# Substitutions in a nanobody designed against cystatin A

The starting design was a 120-residue nanobody modelled against cystatin A, a cysteine protease inhibitor.

Target sequence: MMPGGLTEAKPATPEVQEIANEVKPQLEEKTNETYQEFEAVEYKTQVVAGINYYIKVRVGDNSYIHLKIFKGLPGQNPTLTLTGYQTDKSKDDELTGF

Starting design: EVQLVESGGRLVRTGGSLRLSCAASGLTGGGDPISWFRQAPGKEREVVADIELERGGTWHADFVKGRFTISRDNAKNTVYLQMNSLKPEDTAVYYCARMNVGKGGNYDHWGQGTQVTVSS

Predicted structure:
């Protein structure tokens, strides 16, 4: 069901790591976990009314979470919103549109 | 250095059509979107449509859906906005802008704008 328009996966940058960090509290609240490791490793994007980031985050040895994060347009919602996540992922699980 | 130059804005009648062009140079990677914004007098800029240049994914604002279409010609490094069924409310300066997704999803380059005026 995932629409076309997701980019190819790209290595995370320091700025993409900061996006993941900003939604980390939202994720921890929803999962009732506290993640000691939280390394963004790669991401995909999708154009919307703003941009969706799909970020693969390493949270342990072969333990990954996929985040879906919405960033709104300039002058709109200034905060990044965690809009979805998938737990129990491995290193080789591909980021998909969810 | 990324440079964006809009062209094609002019006066058209209500119900008319117009195609805007955004000539883009200096783009180094794929996947960064080019967006069309517009700004009417006394209003905030608003996004009209987006296209990402890697896979061609598009998005259009609801207020232009069915009337405007964003597209691209990669050979010419140009993004287009086809505007049909124009209304006086579409009168605005239209800007193209590039979003740097790897740098936090901010628009870091803007064109100078092209004026579209839709008369009754």
């Amino acid at each position: 069901m995932m629409p076309g328009g997701l980019t190819e996966a790209k290595p995370a940058t320091p700025e993409v790591q900061e996006i993941a960090n900003e939604v980390k509290p939202q994720l921890e609240e929803k999962t009732n976990e506290t993640y000691q490791e939280f390394e963004a490793v790669e991401y995909k994007t999708q154009v919307v009314a703003g941009i969706n980031y799909y970020i693969k985050v390493r949270v342990g040895d072969n333990s990954y979470i996929h985040l879906k994060i919405f960033k709104g347009l300039p002058g709109q919602n200034p905060t990044l919103t965690l809009t979805g996540y998938q737990t129990d992922k491995s290193k080789d699980d591909e980021l998909t549109g969810f | 250095e990324v440079q964006l130059v809009e062209s094609g804005g002019r006066l058209v009648r209500t119900g008319g059509s117009l195609r805007l062009s955004c000539a883009a140079s200096g783009l180094t990677g794929g996947g960064d979107p080019i967006s069309w914004f517009r700004q009417a007098p006394g209003k905030e800029r608003e996004v009209v449509a987006d296209i990402e240049l890697e896979r061609g994914g598009t998005w259009h604002a609801d207020f232009v859906k069915g009337r405007f279409t964003i597209s691209r010609d990669n050979a010419k490094n140009t993004v287009y906005l086809q505007m049909n069924s124009l209304k006086p409310e579409d009168t605005a300066v239209y800007y193209c802008a590039r979003m740097n997704v790897g740098k936090g999803g901010n628009y870091d380059h803007w064109g100078q704008g092209t004026q579209v005026t839709v008369s009754s």

The binder's CDR2 lay against the target's N-terminal segment and its Val47–Ala49 stretch. CDR3 reached target Thr13, Glu15, Ile51, Tyr53 and Lys71, while framework residues met target Leu73 and Pro74. Numbering is sequential along each chain, and all substitutions were in the binder. Every structure and binding outcome was computed, with nothing measured experimentally.

## p.Glu54Asp

The starting design was the first baseline. Its CDR2 residue Glu54 touched target Thr7 and Glu8, hydrogen-bonded to the Glu8 backbone and formed a salt bridge with Lys10. Shortening it to aspartate was predicted to be strongly unfavorable for binding. No reliable pose emerged, perhaps because the shorter carboxylate reached Lys10 poorly while remaining near the like-charged Glu8.

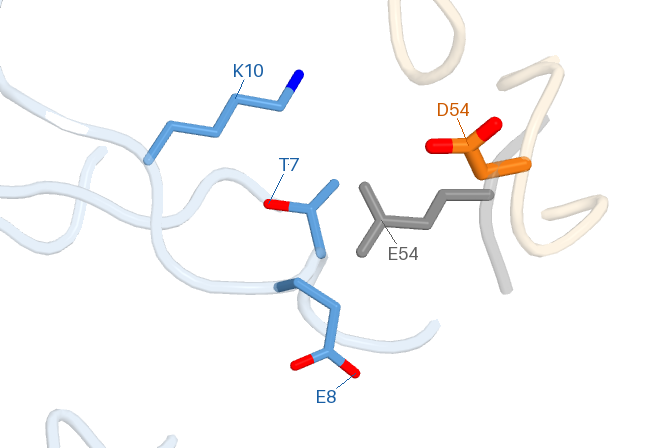
Binder p.Glu54Asp (old side chain gray, new orange) is shown with target Thr7, Glu8 and Lys10 (blue). Dashes in these pictures mark polar contacts in a single prediction; some don't hold up in repeat predictions, and the text doesn't count them.

## p.Val101Ile

In CDR3, Val101 rested on target Thr45 and Ile51, its backbone hydrogen-bonded to Tyr53. The predicted effect of p.Val101Ile on binding was strongly negative. The mutant could not be placed confidently, suggesting little room for an extra carbon against these strands.

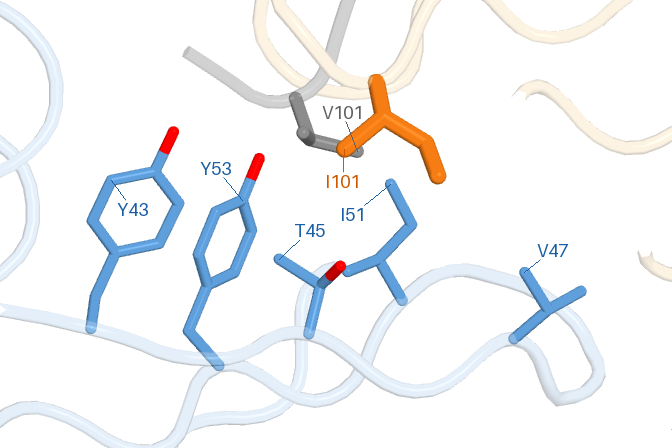
Binder p.Val101Ile is shown with target Thr45, Ile51 and Tyr53.

## p.Gly102Ala

The backbone of CDR3 Gly102 hydrogen-bonded to target Thr13. In the models, the alanine mutant seemed to bind more strongly than the baseline, which it replaced. The bond persisted without new contacts, so the methyl group may have helped by restricting the loop's flexibility.

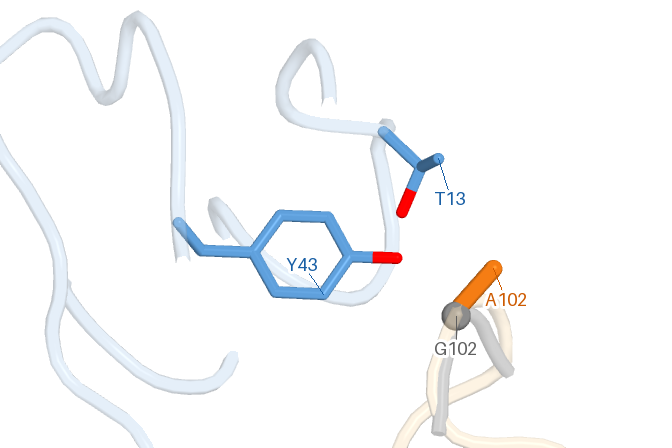
Binder p.Gly102Ala is shown with target Thr13 and Tyr43.

## p.Glu52Asp and p.Val101Ile

CDR2 Glu52 contacted target Thr7 and Val47, and binder Val101 still met target Thr45, Ile51 and Tyr53. The paired substitutions were computed to be highly unfavorable. No dependable pose was found, but p.Val101Ile had done that alone, leaving the aspartate's role unknown.

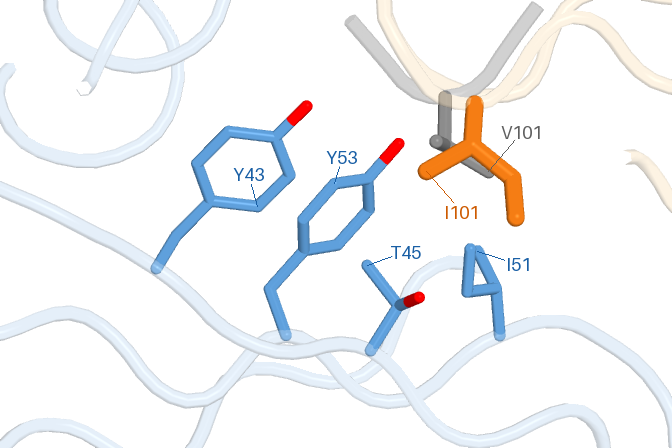
Binder p.Val101Ile is shown with target Tyr43, Thr45, Ile51 and Tyr53.

## p.Glu54Gly and p.Trp59Phe

In CDR2, Glu54 engaged target Thr7, Glu8 and Lys10, while Trp59 covered target Val48, Ala49 and Leu73. The pair's predicted effect was neutral, and the baseline stood. Gly54 made no lasting contact, Phe59 met target Val47, Val48 and Ala49, and binder Glu52 left target Val47. A new hydrogen bond from the binder's Gly30 backbone to target Lys10 may have partly offset the lost salt bridge.

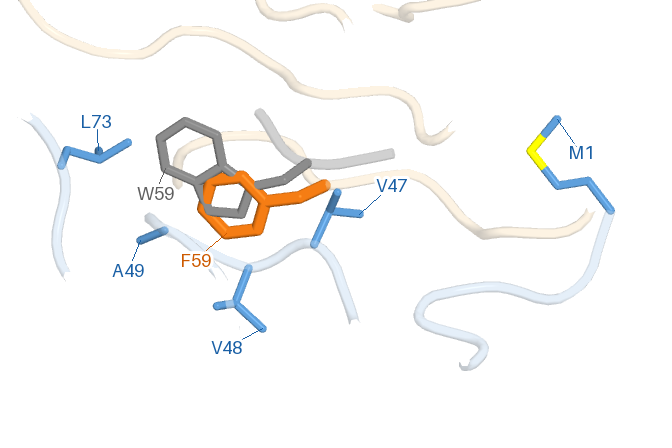
Binder p.Trp59Phe is shown with target Val47, Val48, Ala49 and Leu73.

## p.Tyr107Asn

CDR3 Tyr107 lay against target Pro74. The asparagine mutant was predicted to bind far less strongly than the baseline. Asn107 still touched the proline, but a small amide probably could not replace the broad face of an aromatic ring.

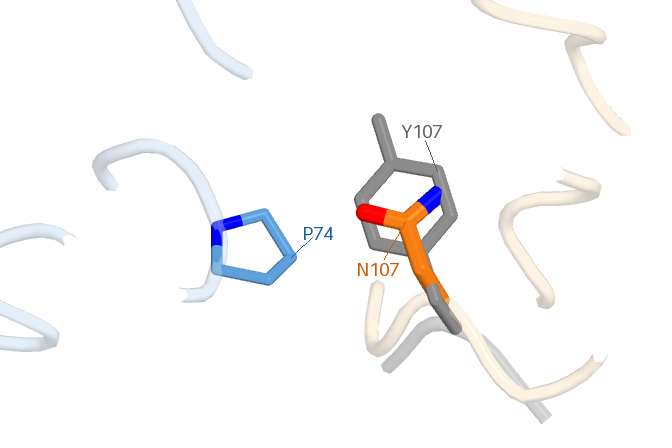
Binder p.Tyr107Asn is shown with target Pro74.

## p.Gly105Ala

CDR3 Gly105 hydrogen-bonded through its backbone to target Tyr53. Alanine was computed to be neutral for binding and was not adopted. It kept the bond and added packing against Tyr53, apparently too little to matter alone.

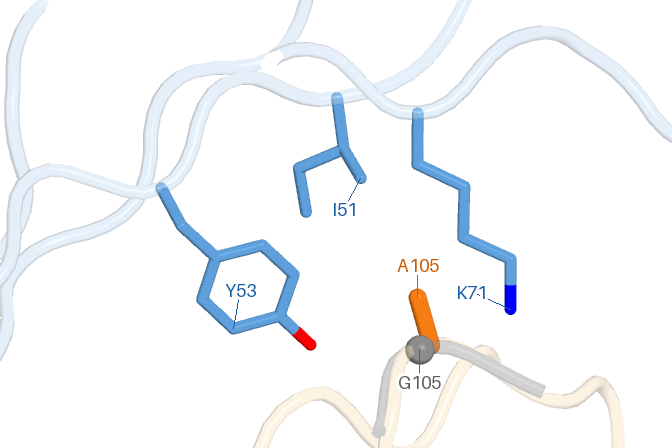
Binder p.Gly105Ala is shown with target Ile51, Tyr53 and Lys71.

## p.Gly31Tyr

In CDR1, Gly31 only grazed target Thr7 and Thr45. The modelled effect of p.Gly31Tyr was strongly negative. Tyr31 found no stable partner, so contacts did not explain the loss, though the loop may need glycine's small size or flexibility.

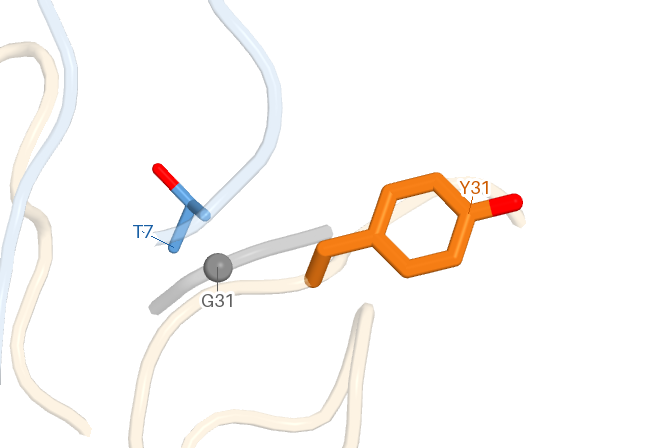
Binder p.Gly31Tyr is shown with target Thr7.

## p.Thr58Phe and p.Gly105Ala

CDR2 Thr58 scarcely reached target Val47, and binder Gly105 made its backbone bond to target Tyr53. In the predictions, the double mutant seemed to bind more strongly, and both substitutions joined the baseline. Phe58 packed against target Met2, and Ala105 against target Tyr53. Because the alanine alone had been neutral, the gain probably required the ring's hydrophobic contact with methionine, with or without help from Ala105.

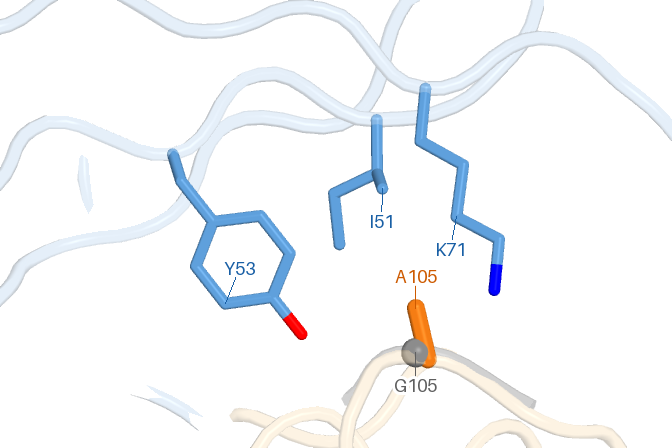
Binder p.Gly105Ala is shown beside target Ile51, Tyr53 and Lys71.

## p.Glu54His

Binder Glu54 still held target Thr7, Glu8 and Lys10. Histidine was predicted to be unfavorable for binding. It merely brushed Glu8, giving up the hydrogen bond and salt bridge. Binder Gly30 bonded to target Lys10, as in the neutral glycine-containing mutant, so the cost may have come from carrying a bulky side chain without glutamate's interactions.

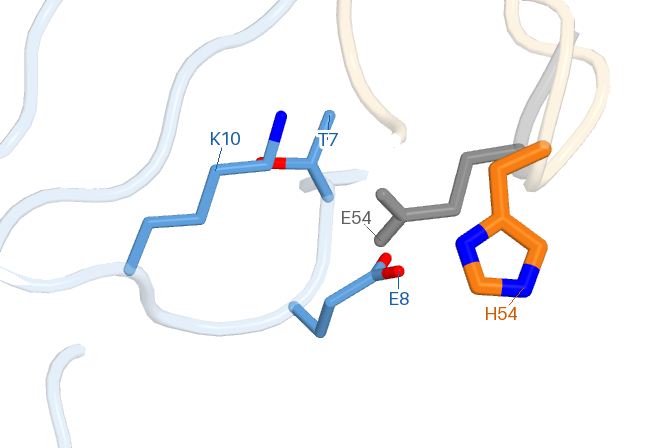
Binder p.Glu54His is shown with target Thr7, Glu8 and Lys10.

## p.Asp50Leu

CDR2 Asp50 made only glancing contact with target Val47 and Val48. The predicted effect of p.Asp50Leu was positive, and this mutant became the baseline. Leu50 nestled against target Val47 and Leu73, a nonpolar patch that likely suited it better than a carboxylate. Binder Arg55 also gained contacts along target Gly4–Leu6, although binder Glu54, Trp59 and Val101 each lost some packing.

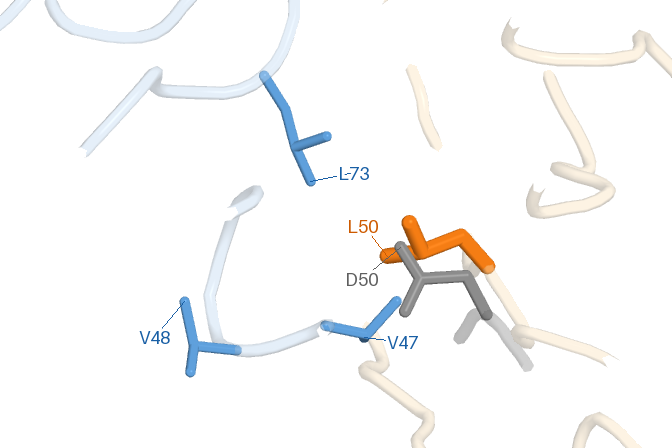
Binder p.Asp50Leu is shown with target Val47, Val48 and Leu73.

## p.Glu52Leu and p.Glu54Ile

Binder Glu52 touched target Val47, while Glu54 bonded to target Glu8 and Lys10. This mutant was modelled as binding much less strongly than the baseline. Leu52 kept the valine contact, but Ile54 had no consistent partner, and binder Pro33 and Arg55 lost packing. A branched hydrophobe at the polar site of residue 54 was a plausible cause, although neither substitution was tested alone.

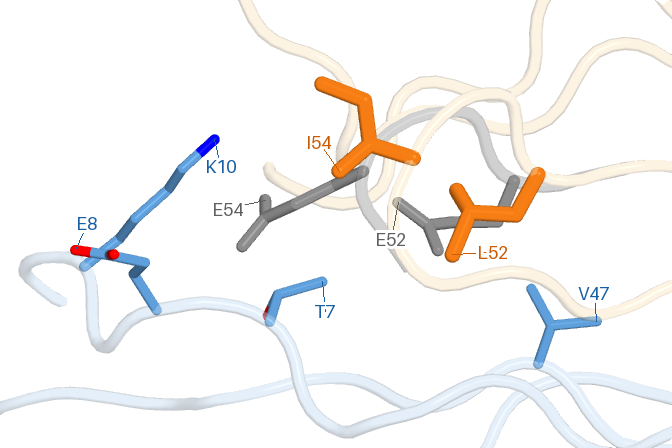
Binder p.Glu52Leu and p.Glu54Ile are shown with target Thr7, Glu8, Lys10 and Val47.

## p.Arg55Ile and p.Phe58Tyr

In CDR2, Arg55 ran along target Gly4–Leu6 and hydrogen-bonded to the Leu6 backbone, while Phe58 held target Met2 by packing and a backbone bond. The pair was computed to be neutral and was not kept. Ile55 touched only target Gly5, and Tyr58 shifted to target Pro3. Gains elsewhere, including a hydrogen bond from binder Asn106 to target Lys71, may have compensated.

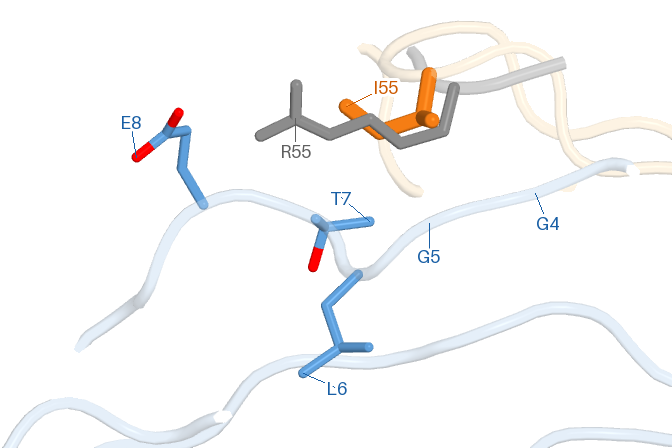
Binder p.Arg55Ile is shown with target Gly4, Gly5 and Leu6.

## p.Lys103Tyr

CDR3 Lys103 leaned on Glu15 in the target's helix. The predicted effect of p.Lys103Tyr was negative. Tyrosine preserved the contact, which suggested that a positive charge near the glutamate mattered.

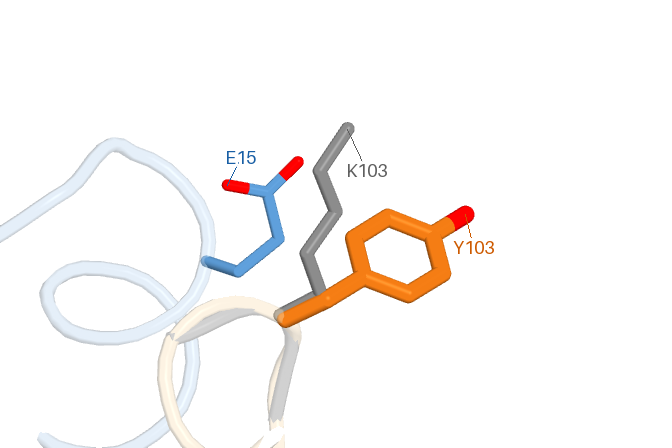
Binder p.Lys103Tyr is shown with target Glu15.

## p.Trp59Thr

Binder Trp59 now covered target Met1, Ala49 and Leu73. In the models, the threonine mutant seemed to bind about as strongly as the baseline, which was retained. Thr59 reached the same residues, so the large ring appeared dispensable.

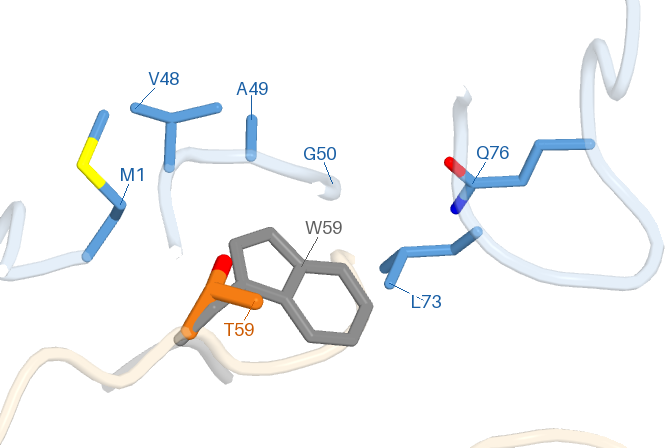
Binder p.Trp59Thr is shown with target Met1, Ala49 and Leu73.

## p.Asn106Asp

CDR3 Asn106 made marginal contact with target Lys71. Aspartate was predicted to be neutral and was not carried forward. Despite its complementary charge, it formed no persistent contact, consistent with a peripheral role for this side chain.

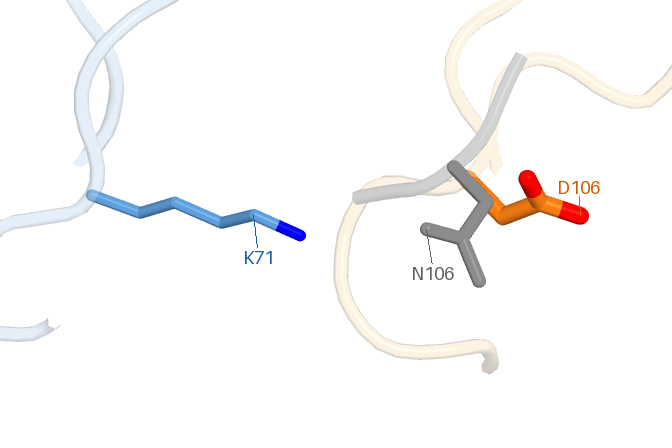
Binder p.Asn106Asp is shown with target Lys71.

## p.Arg55Lys

Binder Arg55 lined target Gly4–Leu6 and bonded to the Leu6 backbone. The computed effect of p.Arg55Lys was neutral, leaving the baseline unchanged. Lysine lay along target Gly5–Thr7 without that bond, which, as the isoleucine mutant also suggested, was probably not essential.

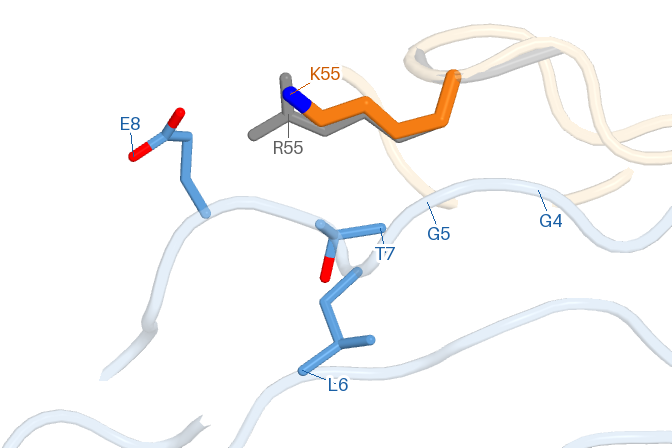
Binder p.Arg55Lys is shown with target Gly4 through Glu8.

## p.Ala105Trp

Binder Ala105 sat against target Tyr53 and Lys71, its backbone bonded to Tyr53. The tryptophan mutant was predicted to bind far more weakly than the baseline. Trp105 held none of these contacts, and binder Gly104 lost its backbone bond to target Lys71. The indole probably displaced the loop from a space that accommodated glycine or alanine.

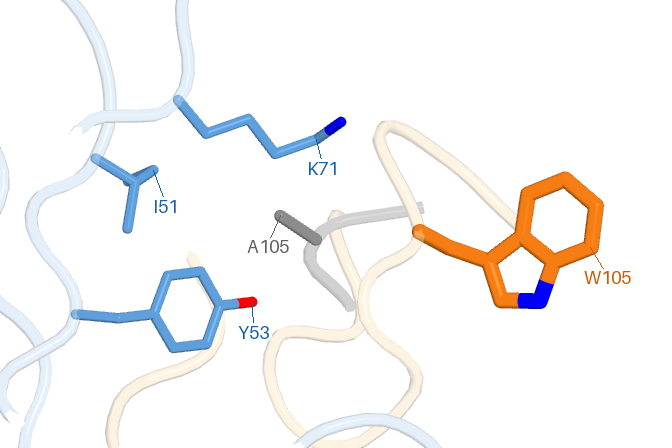
Binder p.Ala105Trp is shown with target Ile51, Tyr53 and Lys71.

## The final design and the target's preferences

The best design combined p.Asp50Leu, p.Thr58Phe, p.Gly102Ala and p.Gly105Ala, and its predicted binding was far better than that of the start.

Final design: EVQLVESGGRLVRTGGSLRLSCAASGLTGGGDPISWFRQAPGKEREVVALIELERGGFWHADFVKGRFTISRDNAKNTVYLQMNSLKPEDTAVYYCARMNVAKGANYDHWGQGTQVTVSS

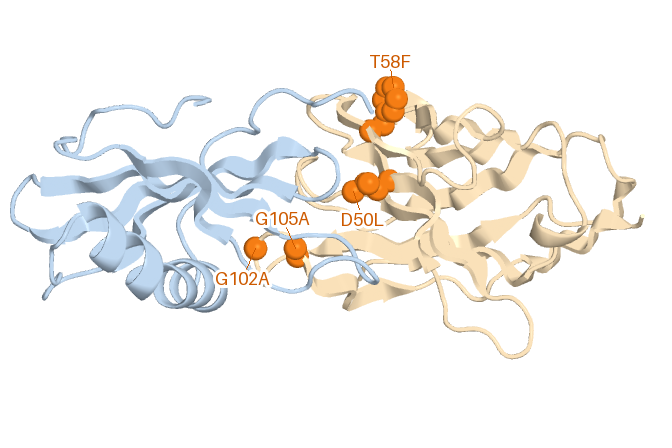
The final complex is shown with the target pale blue, the binder pale orange and the substituted side chains as orange spheres.

The predictions favored a close-fitting CDR3 whose backbone bonded to target Thr13, Tyr53 and Lys71, with valine at binder position 101, alanine at 102 and a small residue at 105. They also favored hydrophobic or aromatic side chains at nonpolar sites: Leu50 on target Val47 and Leu73, Phe58 on target Met2, and Tyr107 on target Pro74. Charge pairing suited Lys103 near target Glu15 and Glu54 near target Lys10, although Gly54 was tolerated alongside p.Trp59Phe.

Binder positions 55, 59 and 106 accepted the replacements tried. The models disfavored added bulk at 31 and 101, tryptophan at 105, loss of the charge at 103 or the ring at 107, and aspartate, histidine or possibly isoleucine at 54.